Designing a minibinder against a Pedobacter DUF4843 protein

Let us begin with a phenylalanine that sits on a loop of the target, with side chains from both helices of the binder gathered around it. The target is a DUF4843 domain-containing protein from Pedobacter, and its partner is an 86-residue minibinder. Nothing here has been assayed: the structures and all effects on binding are a model's predictions.

The target sequence is: MKKLTLILLCIATLGLASCKKDTIVQNGANNLTIIKYIEPSAWQSSSDGFTLTASLSESRIDPRTFENDAILVYISRGDGNFYEQLPFVYDVQAYSYSVSQGRIDIDIQSSDFQEAIPDRPTSRTRVKIVLIESFQD

The starting binder is: SERRKALLALKKLIIEAYIEEQEEALEAYLKNMRKVAAMYKAASGGEKKKVKALAKRVYQRYQMILAENLETFLAAMKKVDELLAQ

This is the structural model for those sequences.
């Protein structure tokens, strides 16, 4: 059974004691939204040619944020008119990300069974990074 | 409050579990598509059509897994938000 399904099941059993559905507005989450852009030339090809990587420096991913917070990444192929959450596949290009202290790396890999070299984006990529505050136990 | 802190930590756990499952789904998809690529290169004539059909099914299965993970994630987040509102 997947972790996510187990977590949902546990939450469902915890919620059985409450039947209220009031939507009392709570304090906004302490979340931070960061917008960055990747120019087509900023994508760097791996030595074997099978991965394009863009590195985004972000000092607000400090040690506390790196250890404690959830970090979500989105990109827009529509110049901000819509966002797609990473990881995802569009056409045959697979987008994924990894987080290090002070940095996010975004990778493009081909899932095309006829072509292993990923396509370099031809326009800038708008990136939305969301830092969602949490606490370490 | 301790309850509120625990629920916010649970929210982080849900988000991280969701991203982990989406990453696992992508990794499996890419691994399967590399196998399809090898099959396509080795196939001849009418077998290439069958391999293309297999690639389509691998992609459709992957998309279905992503949708299931998203649905479960949204349900879990909704439940935590309901508990936070109590």
């Amino acid at each position: 059974m997947k972790k996510l399904t187990l977590i949902l099941l546990c939450i469902a059993t915890l919620g059985l004691a409450s039947c209220k559905k009031d939507t009392i507005v709570q304090n906004g989450a302490n979340n931070l939204t960061i917008i960055k852009y990747i120019e087509p030339s900023a994508w760097q090809s791996s030595s074997d040619g099978f991965t394009l990587t863009a590195s985004l420096s972000e000092s607000r991913i400090d040690p506390r944020t790196f250890e404690n917070d959830a970090i979500l990444v989105y990109i827009s192929r529509g110049d901000g008119n819509f966002y797609e959450q990473l990881p995802f596949v569009y056409d045959v290009q697979a987008y994924s990300y990894s987080v290090s202290q002070g940095r996010i790396d975004i990778d493009i890999q081909s899932s095309d069974f006829q072509e292993a070299i990923p396509d370099r984006p031809t326009s800038r990529t708008r990136v939305k990074i969301v830092l969602i505050e949490s606490f370490q136990d | 409050s301790e309850r509120r802190k625990a629920l916010l930590a649970l929210k982080k756990l849900i988000i991280e579990a969701y991203i982990e499952e989406q990453e696992e789904a992508l990794e499996a998809y890419l691994k399967n598509m590399r196998k399809v690529a090898a099959m396509y290169k080795a196939a001849s004539g009418g077998e290439k059509k069958k391999v293309k059909a297999l690639a389509k099914r691998v992609y459709q299965r992957y998309q279905m897994i992503l949708a299931e993970n998203l649905e479960t994630f949204l349900a879990a987040m909704k439940k935590v938000d309901e508990l936070l509102a109590q």

That phenylalanine is the target's Phe113. The site also takes in strand residues such as Ala70, Leu72 and Val89, a loop bearing Phe135, and a helix presenting Leu4, Ile7, Leu8 and Ile11. At each step, we make mutations in the best binder so far, which we call the baseline.

We start with asparagine in place of Ala9 and phenylalanine in place of Gln22, both on the binder's first helix. Ala9 grazes the target's Ser134 and Phe135, while Gln22 rests on its Pro87. This variant is predicted to be a far weaker binder than the baseline. The model cannot place it reliably on the target, so we have no contacts to tell us which mutation is responsible.

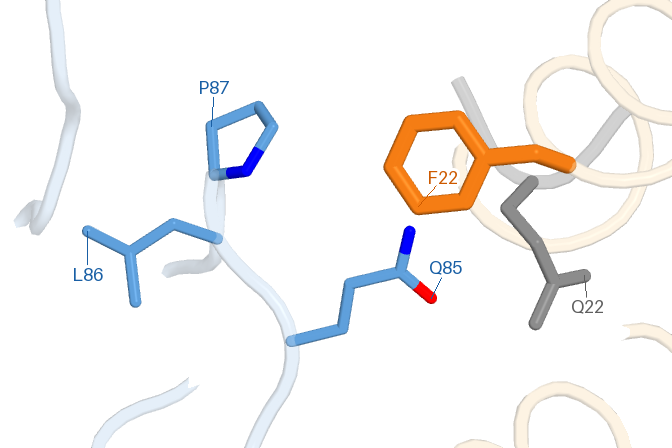
Phenylalanine (orange) in place of the binder's Gln22 (gray), with the target's Gln85, Leu86 and Pro87 in blue. Throughout, dashed lines are the polar contacts of just the one model drawn; the discussion ignores those that don't recur across predictions.

Next comes arginine in place of Leu8, with aspartate in place of Glu21. Leu8 lies against the target's Phe135. Glu21 touches the target's Lys2 and Leu4 and hydrogen-bonds to the backbone of Lys3 and Leu4. Given these mutations, the variant is expected to fall far short of the baseline. No dependable pose emerges. Putting a charge in a hydrophobic contact may be costly, but this step alone cannot separate the two changes.

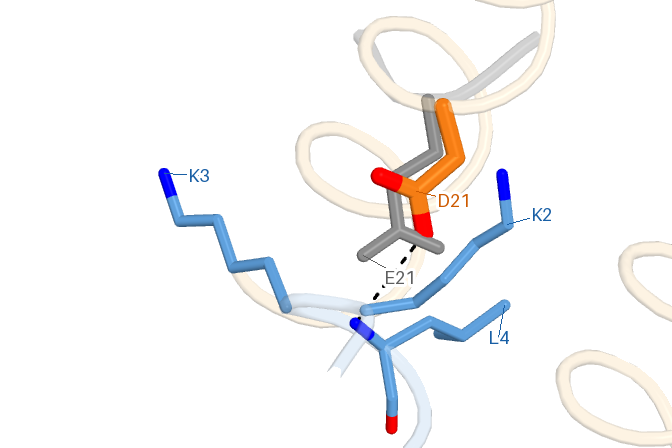
Aspartate in place of the binder's Glu21, beside the target's Lys2, Lys3 and Leu4.

Now take arginine in place of Leu13, which brushes the target's Ile7, and leucine in place of Lys52, which leans on the target's Phe113 from the second helix. The pair is a large setback for predicted binding. With the binder's position uncertain, the cause stays open.

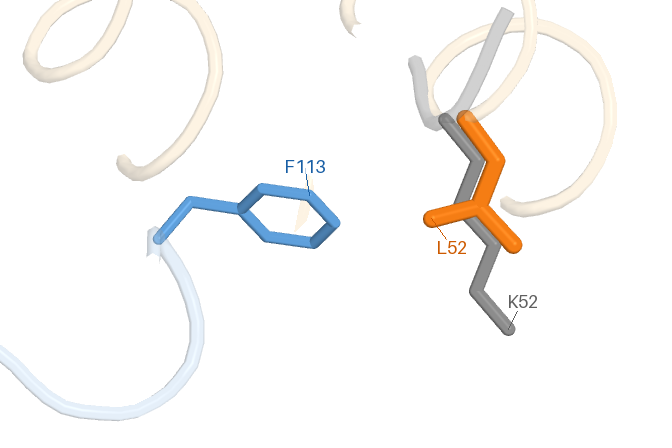
Leucine in place of the binder's Lys52, near the target's Phe113.

The next step puts glutamate in place of Arg4, which skims the target's Gln26 and Asn27, and again aspartate in place of Glu21, at the start of the target's helix. The variant is predicted to bind about as well as the baseline, and we do not keep it. Glu4 has no lasting contact. Asp21 still touches the target's Lys2 and Leu4, but the shorter side chain loses the backbone hydrogen bonds. Those bonds therefore seem dispensable, which casts suspicion on Arg8 in the earlier pairing.

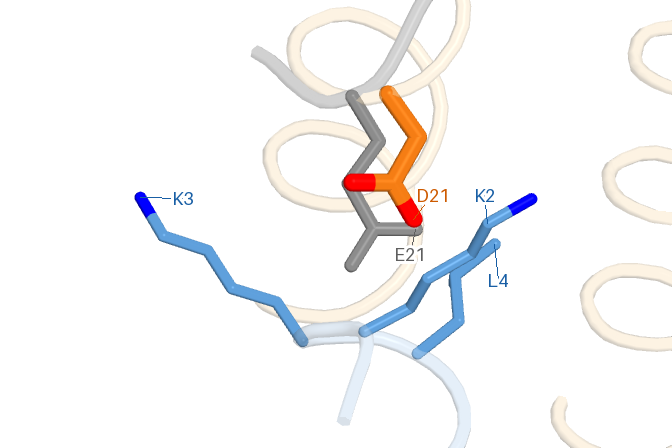
Aspartate in place of the binder's Glu21, with the target's Lys2, Lys3 and Leu4.

Consider leucine in place of Ala9, at the edge of the target's Ser134 and Phe135, together with methionine in place of Phe73, which just reaches the target's Leu4. The variant is expected to bind far less well than the baseline, and it has no reliable pose. Both larger residues tried at position 9 accompany losses, so space may be tight there, though neither is tested alone.

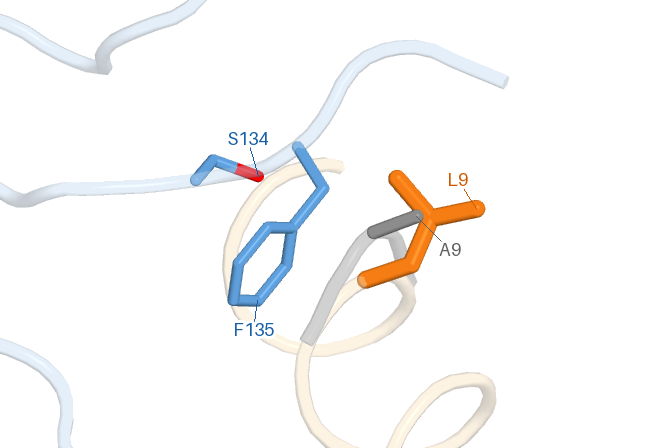
Leucine in place of the binder's Ala9, beside the target's Ser134 and Phe135.

We turn to phenylalanine in place of Lys5 and aspartate in place of Thr72. Lys5 lies on the target's Phe135, and Thr72 sits against its Leu4 and Leu8. Together they are a setback for modelled binding, though a milder one than the earlier losses. The pose is uncertain. One possibility is that a carboxylate, which prefers water, sits poorly between leucines.

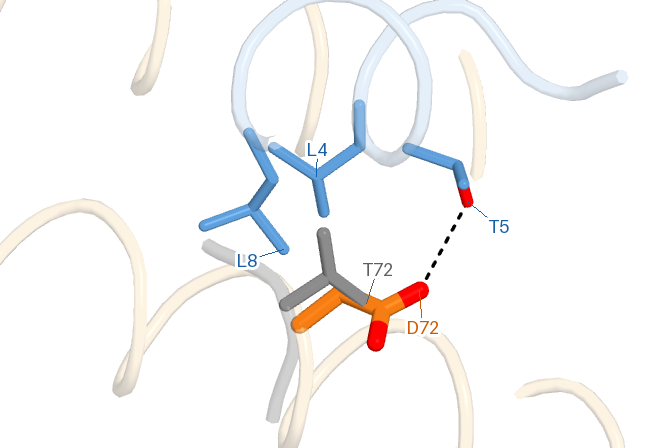
Aspartate in place of the binder's Thr72, near the target's Leu4, Thr5 and Leu8.

Now we try isoleucine in place of Val36, which touches the target's Phe113, and tyrosine in place of Leu74, a second-helix residue with no regular target contact. This variant is predicted to be a stronger binder, and it becomes the baseline, with both mutations carried forward. Ile36 still meets Phe113, and Tyr74 finds no steady partner on the target. Isoleucine's extra carbon may fit more snugly against the ring, but the contacts do not reveal which mutation helps.

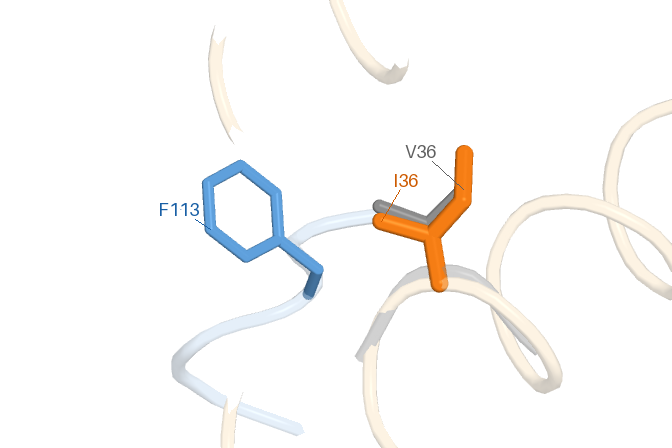
Isoleucine in place of the binder's Val36, beside the target's Phe113.

Next is glutamate in place of Arg3, which grazes the target's Ser18, with alanine in place of Tyr59, which rests on its Val89. Given this pair, the variant is expected to fall far below the baseline in binding. Glu3 only brushes the target's Lys20, Ala59 loses touch with the target, and the binder's Tyr40 gives up its hydrogen bond to the target's Gln114. Removing aromatic cover from Val89 is a plausible cause, although the charge reversal may contribute.

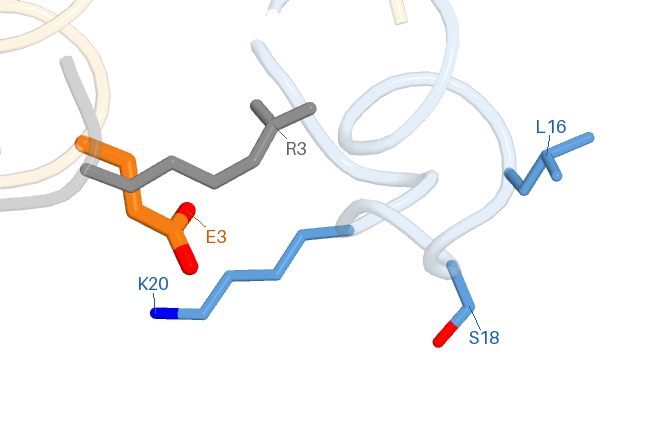
Glutamate in place of the binder's Arg3, near the target's Leu16, Ser18 and Lys20.

Here we put aspartate in place of Leu8 and tryptophan in place of Ala55. The old residues touch the target's Phe135 and Phe113, respectively. The combination is a large setback for predicted binding and yields no trustworthy pose. A charge at position 8 is again a suspect, and tryptophan may be too bulky for a space that holds alanine.

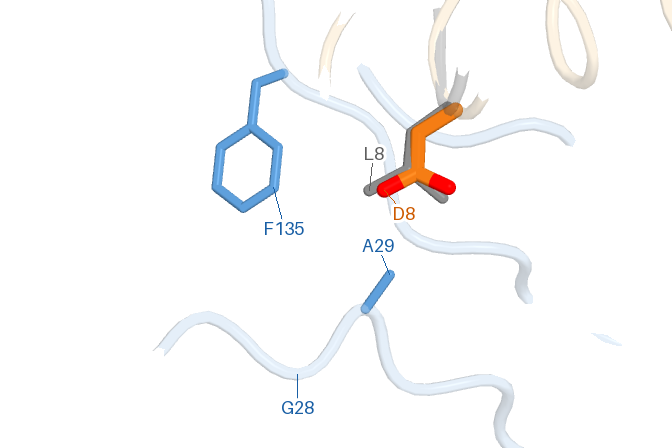
Aspartate in place of the binder's Leu8, with the target's Gly28, Ala29 and Phe135.

Then comes alanine in place of Arg3, lightly touching the target's Ser18, and glycine in place of Ala55, against its Phe113. This variant is computed to be a far weaker binder than the baseline, with no settled position on the target. Glycine removes a methyl group and tends to loosen helices, which could explain it. Still, Arg3 has now been replaced in two losing variants, so we cannot dismiss it.

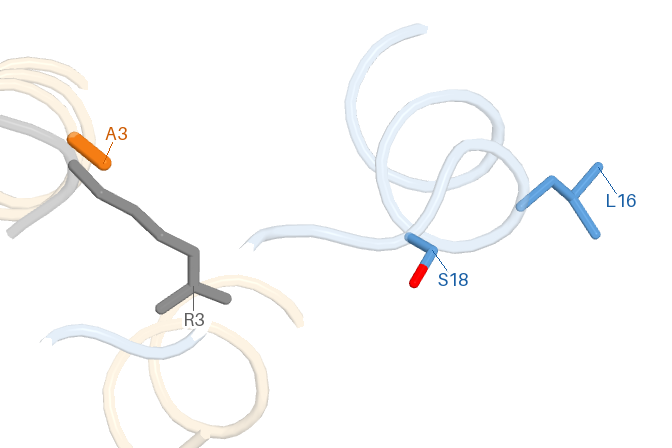
Alanine in place of the binder's Arg3, near the target's Leu16 and Ser18.

Our next step has tyrosine in place of Leu8 and phenylalanine in place of Ile15. Leu8 meets the target's Phe135, while Ile15 nestles among its strand residues Ala70, Leu72 and Ile132. The variant is expected to trail the baseline by a wide margin. The model offers no firm pose, so we can only infer that a rigid ring fits poorly at one or both of these aliphatic positions.

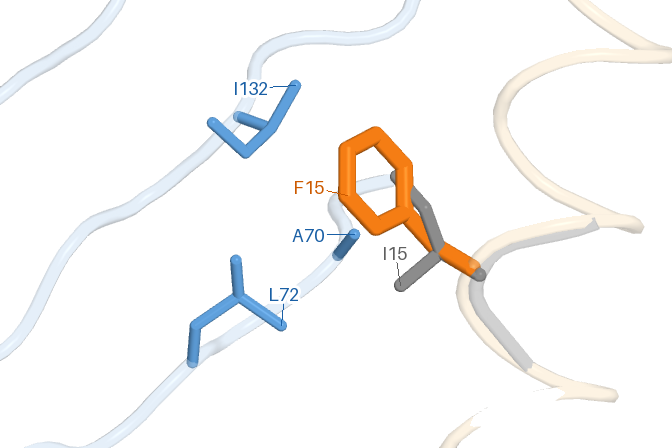
Phenylalanine in place of the binder's Ile15, among the target's Ala70, Leu72 and Ile132.

Take lysine in place of Leu30, which contacts the target's Ser111, and tryptophan in place of Tyr62, which lies on its Val89. Introduced together, they are a severe setback for modelled binding. The placement is too uncertain to tell whether the added charge or the larger ring matters more.

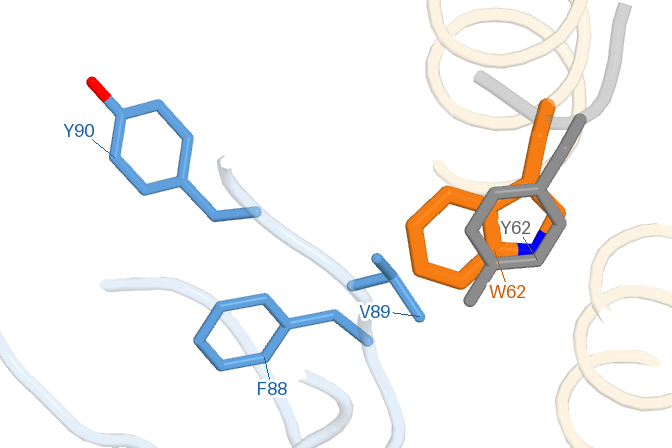
Tryptophan in place of the binder's Tyr62, beside the target's Phe88, Val89 and Tyr90.

Now we have methionine in place of Glu23, which skims the target's Pro87 and Tyr97, and glutamine in place of Leu30, against its Ser111. The variant is predicted to be a much weaker binder than the baseline. Met23 settles on the target's Pro87 and Ser96, but Gln30 only grazes its Ala94, Gln109 and Ser111, and the binder's Tyr29 loses a hydrogen bond to that serine. Both polar replacements for Leu30 accompany large losses, suggesting that this position prefers a hydrophobic side chain.

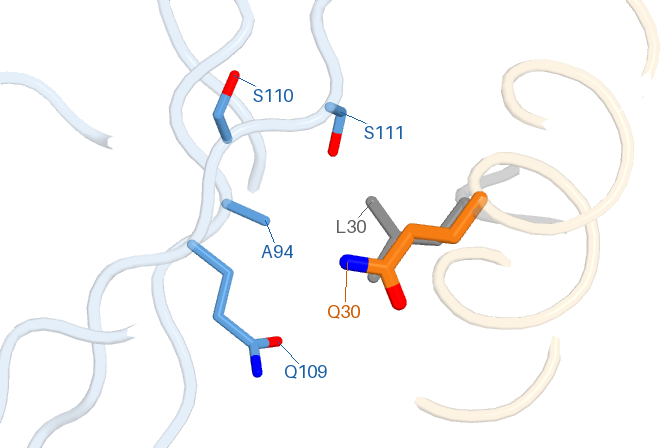
Glutamine in place of the binder's Leu30, near the target's Ala94, Gln109, Ser110 and Ser111.

We move to lysine in place of Glu23, by the target's Pro87 and Tyr97, and tyrosine in place of Leu70, which just reaches its Gln85. Given these mutations, the variant is expected to surpass the baseline, and we keep both. Lys23 rests on Pro87 and hydrogen-bonds to the backbone of Tyr97, while Tyr70 makes no lasting target contact. The binder's Ile19 also gains contact with Tyr97, and its Leu26 and Leu30 with the target's Ala94.

Lysine can donate a hydrogen bond to a backbone carbonyl, as glutamate cannot, which may explain the gain, though Tyr70 could share in it. Notice that the gain comes despite lost hydrogen bonds from the binder's Tyr18 and Tyr29 to the target's Gln85 and Ser111.

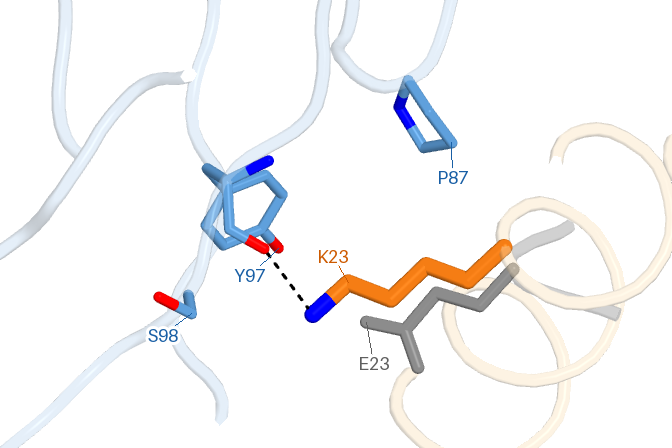
Lysine in place of the binder's Glu23, with the target's Pro87, Tyr97 and Ser98.

Next we put tryptophan in place of Leu10, which touches the target's Ile11, and isoleucine in place of Leu66, which has no regular target contact. The pair is an improvement for predicted binding, and both join the baseline. Trp10 spreads across Ile7, Cys10, Ile11 and Leu14 of the target's helix, while Ile66 stays off the interface. The broad indole covering this hydrophobic face is the likelier reason, though it is not tested separately.

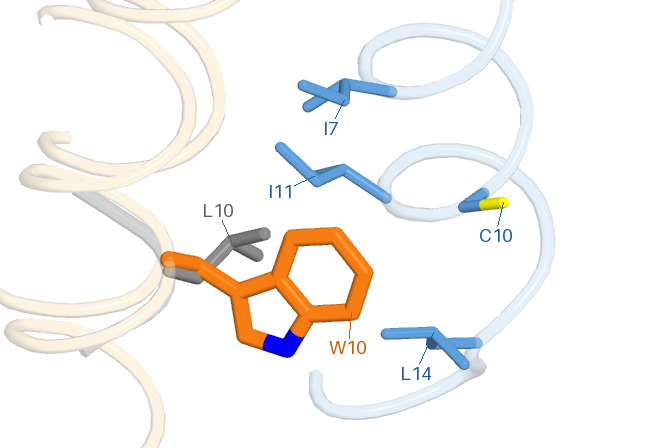
Tryptophan in place of the binder's Leu10, beside the target's Ile7, Cys10, Ile11 and Leu14.

We return to phenylalanine in place of Ile15, now with glutamine in place of Tyr40. Ile15 sits among the target's Ala70, Leu72 and Ile132, and Tyr40 lies on its Phe113 and Gln114. This variant is modelled as a far weaker binder than the baseline. Phe15 keeps the same neighbors, while Gln40 retains Phe113 but loses Gln114. The missing tyrosine ring may matter, and a second loss involving Phe15 hints that touching the same residues need not mean fitting them as well.

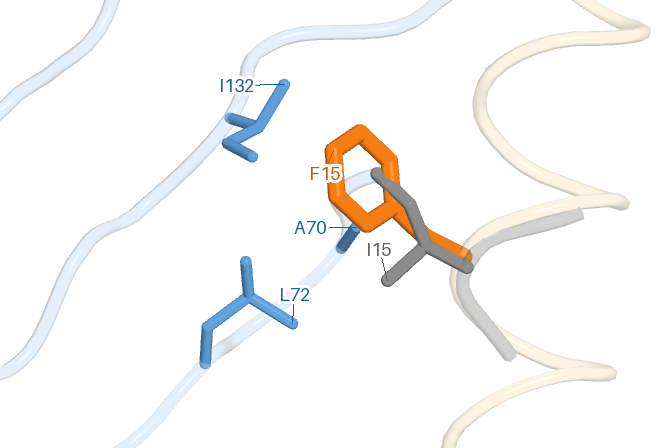
Phenylalanine in place of the binder's Ile15, with the target's Ala70, Leu72 and Ile132.

Now consider arginine in place of Lys5, on the target's Phe135, and lysine in place of Ile19, against its Leu72 and Tyr97. The variant is expected to fall far short of the baseline. Arg5 keeps the Phe135 contact. Lys19 still touches Leu72 and hydrogen-bonds to the backbone of the target's Ile71, but it leaves Tyr97, and the binder's Lys23 loses its hydrogen bond there. A charge in this hydrophobic patch probably costs more than the new bond returns, although Arg5 may also play a part.

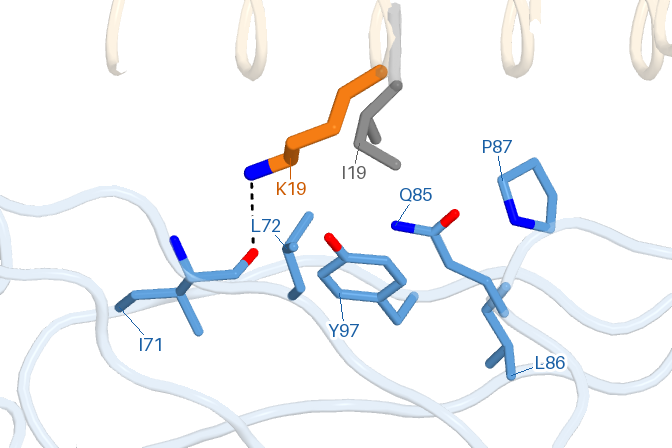
Lysine in place of the binder's Ile19, near the target's Ile71, Leu72, Pro87 and Tyr97.

The best design overall carries Trp10, Lys23, Ile36, Ile66, Tyr70 and Tyr74. It is predicted to bind far better than the starting binder, and its interface is modelled with confidence.

Its sequence is: SERRKALLAWKKLIIEAYIEEQKEALEAYLKNMRKIAAMYKAASGGEKKKVKALAKRVYQRYQMIIAENYETFYAAMKKVDELLAQ

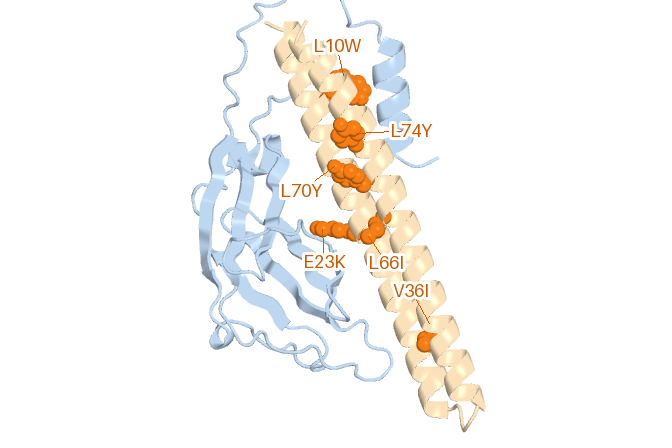
The final complex, with the target pale blue, the binder pale orange, and side chains that differ from the start as orange spheres.

So what does this target want? Because the mutations come in pairs, each preference is an inference. Along the target's helix, the predictions favor broad hydrophobic cover, with tryptophan at binder position 10 beside Ile14. Over the target's strands, they favor the binder's aliphatic Ile15, Ile19 and Leu30, a lysine at 23 that reaches the target's backbone, and keeping the tyrosines at 59 and 62. Around the target's Phe113, they favor the binder's Ile36, aromatic Tyr40 and small Ala55, alongside Met33 and Lys52. Against the target's Phe135, they favor leucine at binder position 8.

The predictions steer us away from charged or polar residues at binder positions 8, 19 and 30, from aromatic rings at 8 and 15, and from replacing the alanines at 9 and 55. On the whole, they favor well-fitted hydrophobic side chains over preserving every hydrogen bond.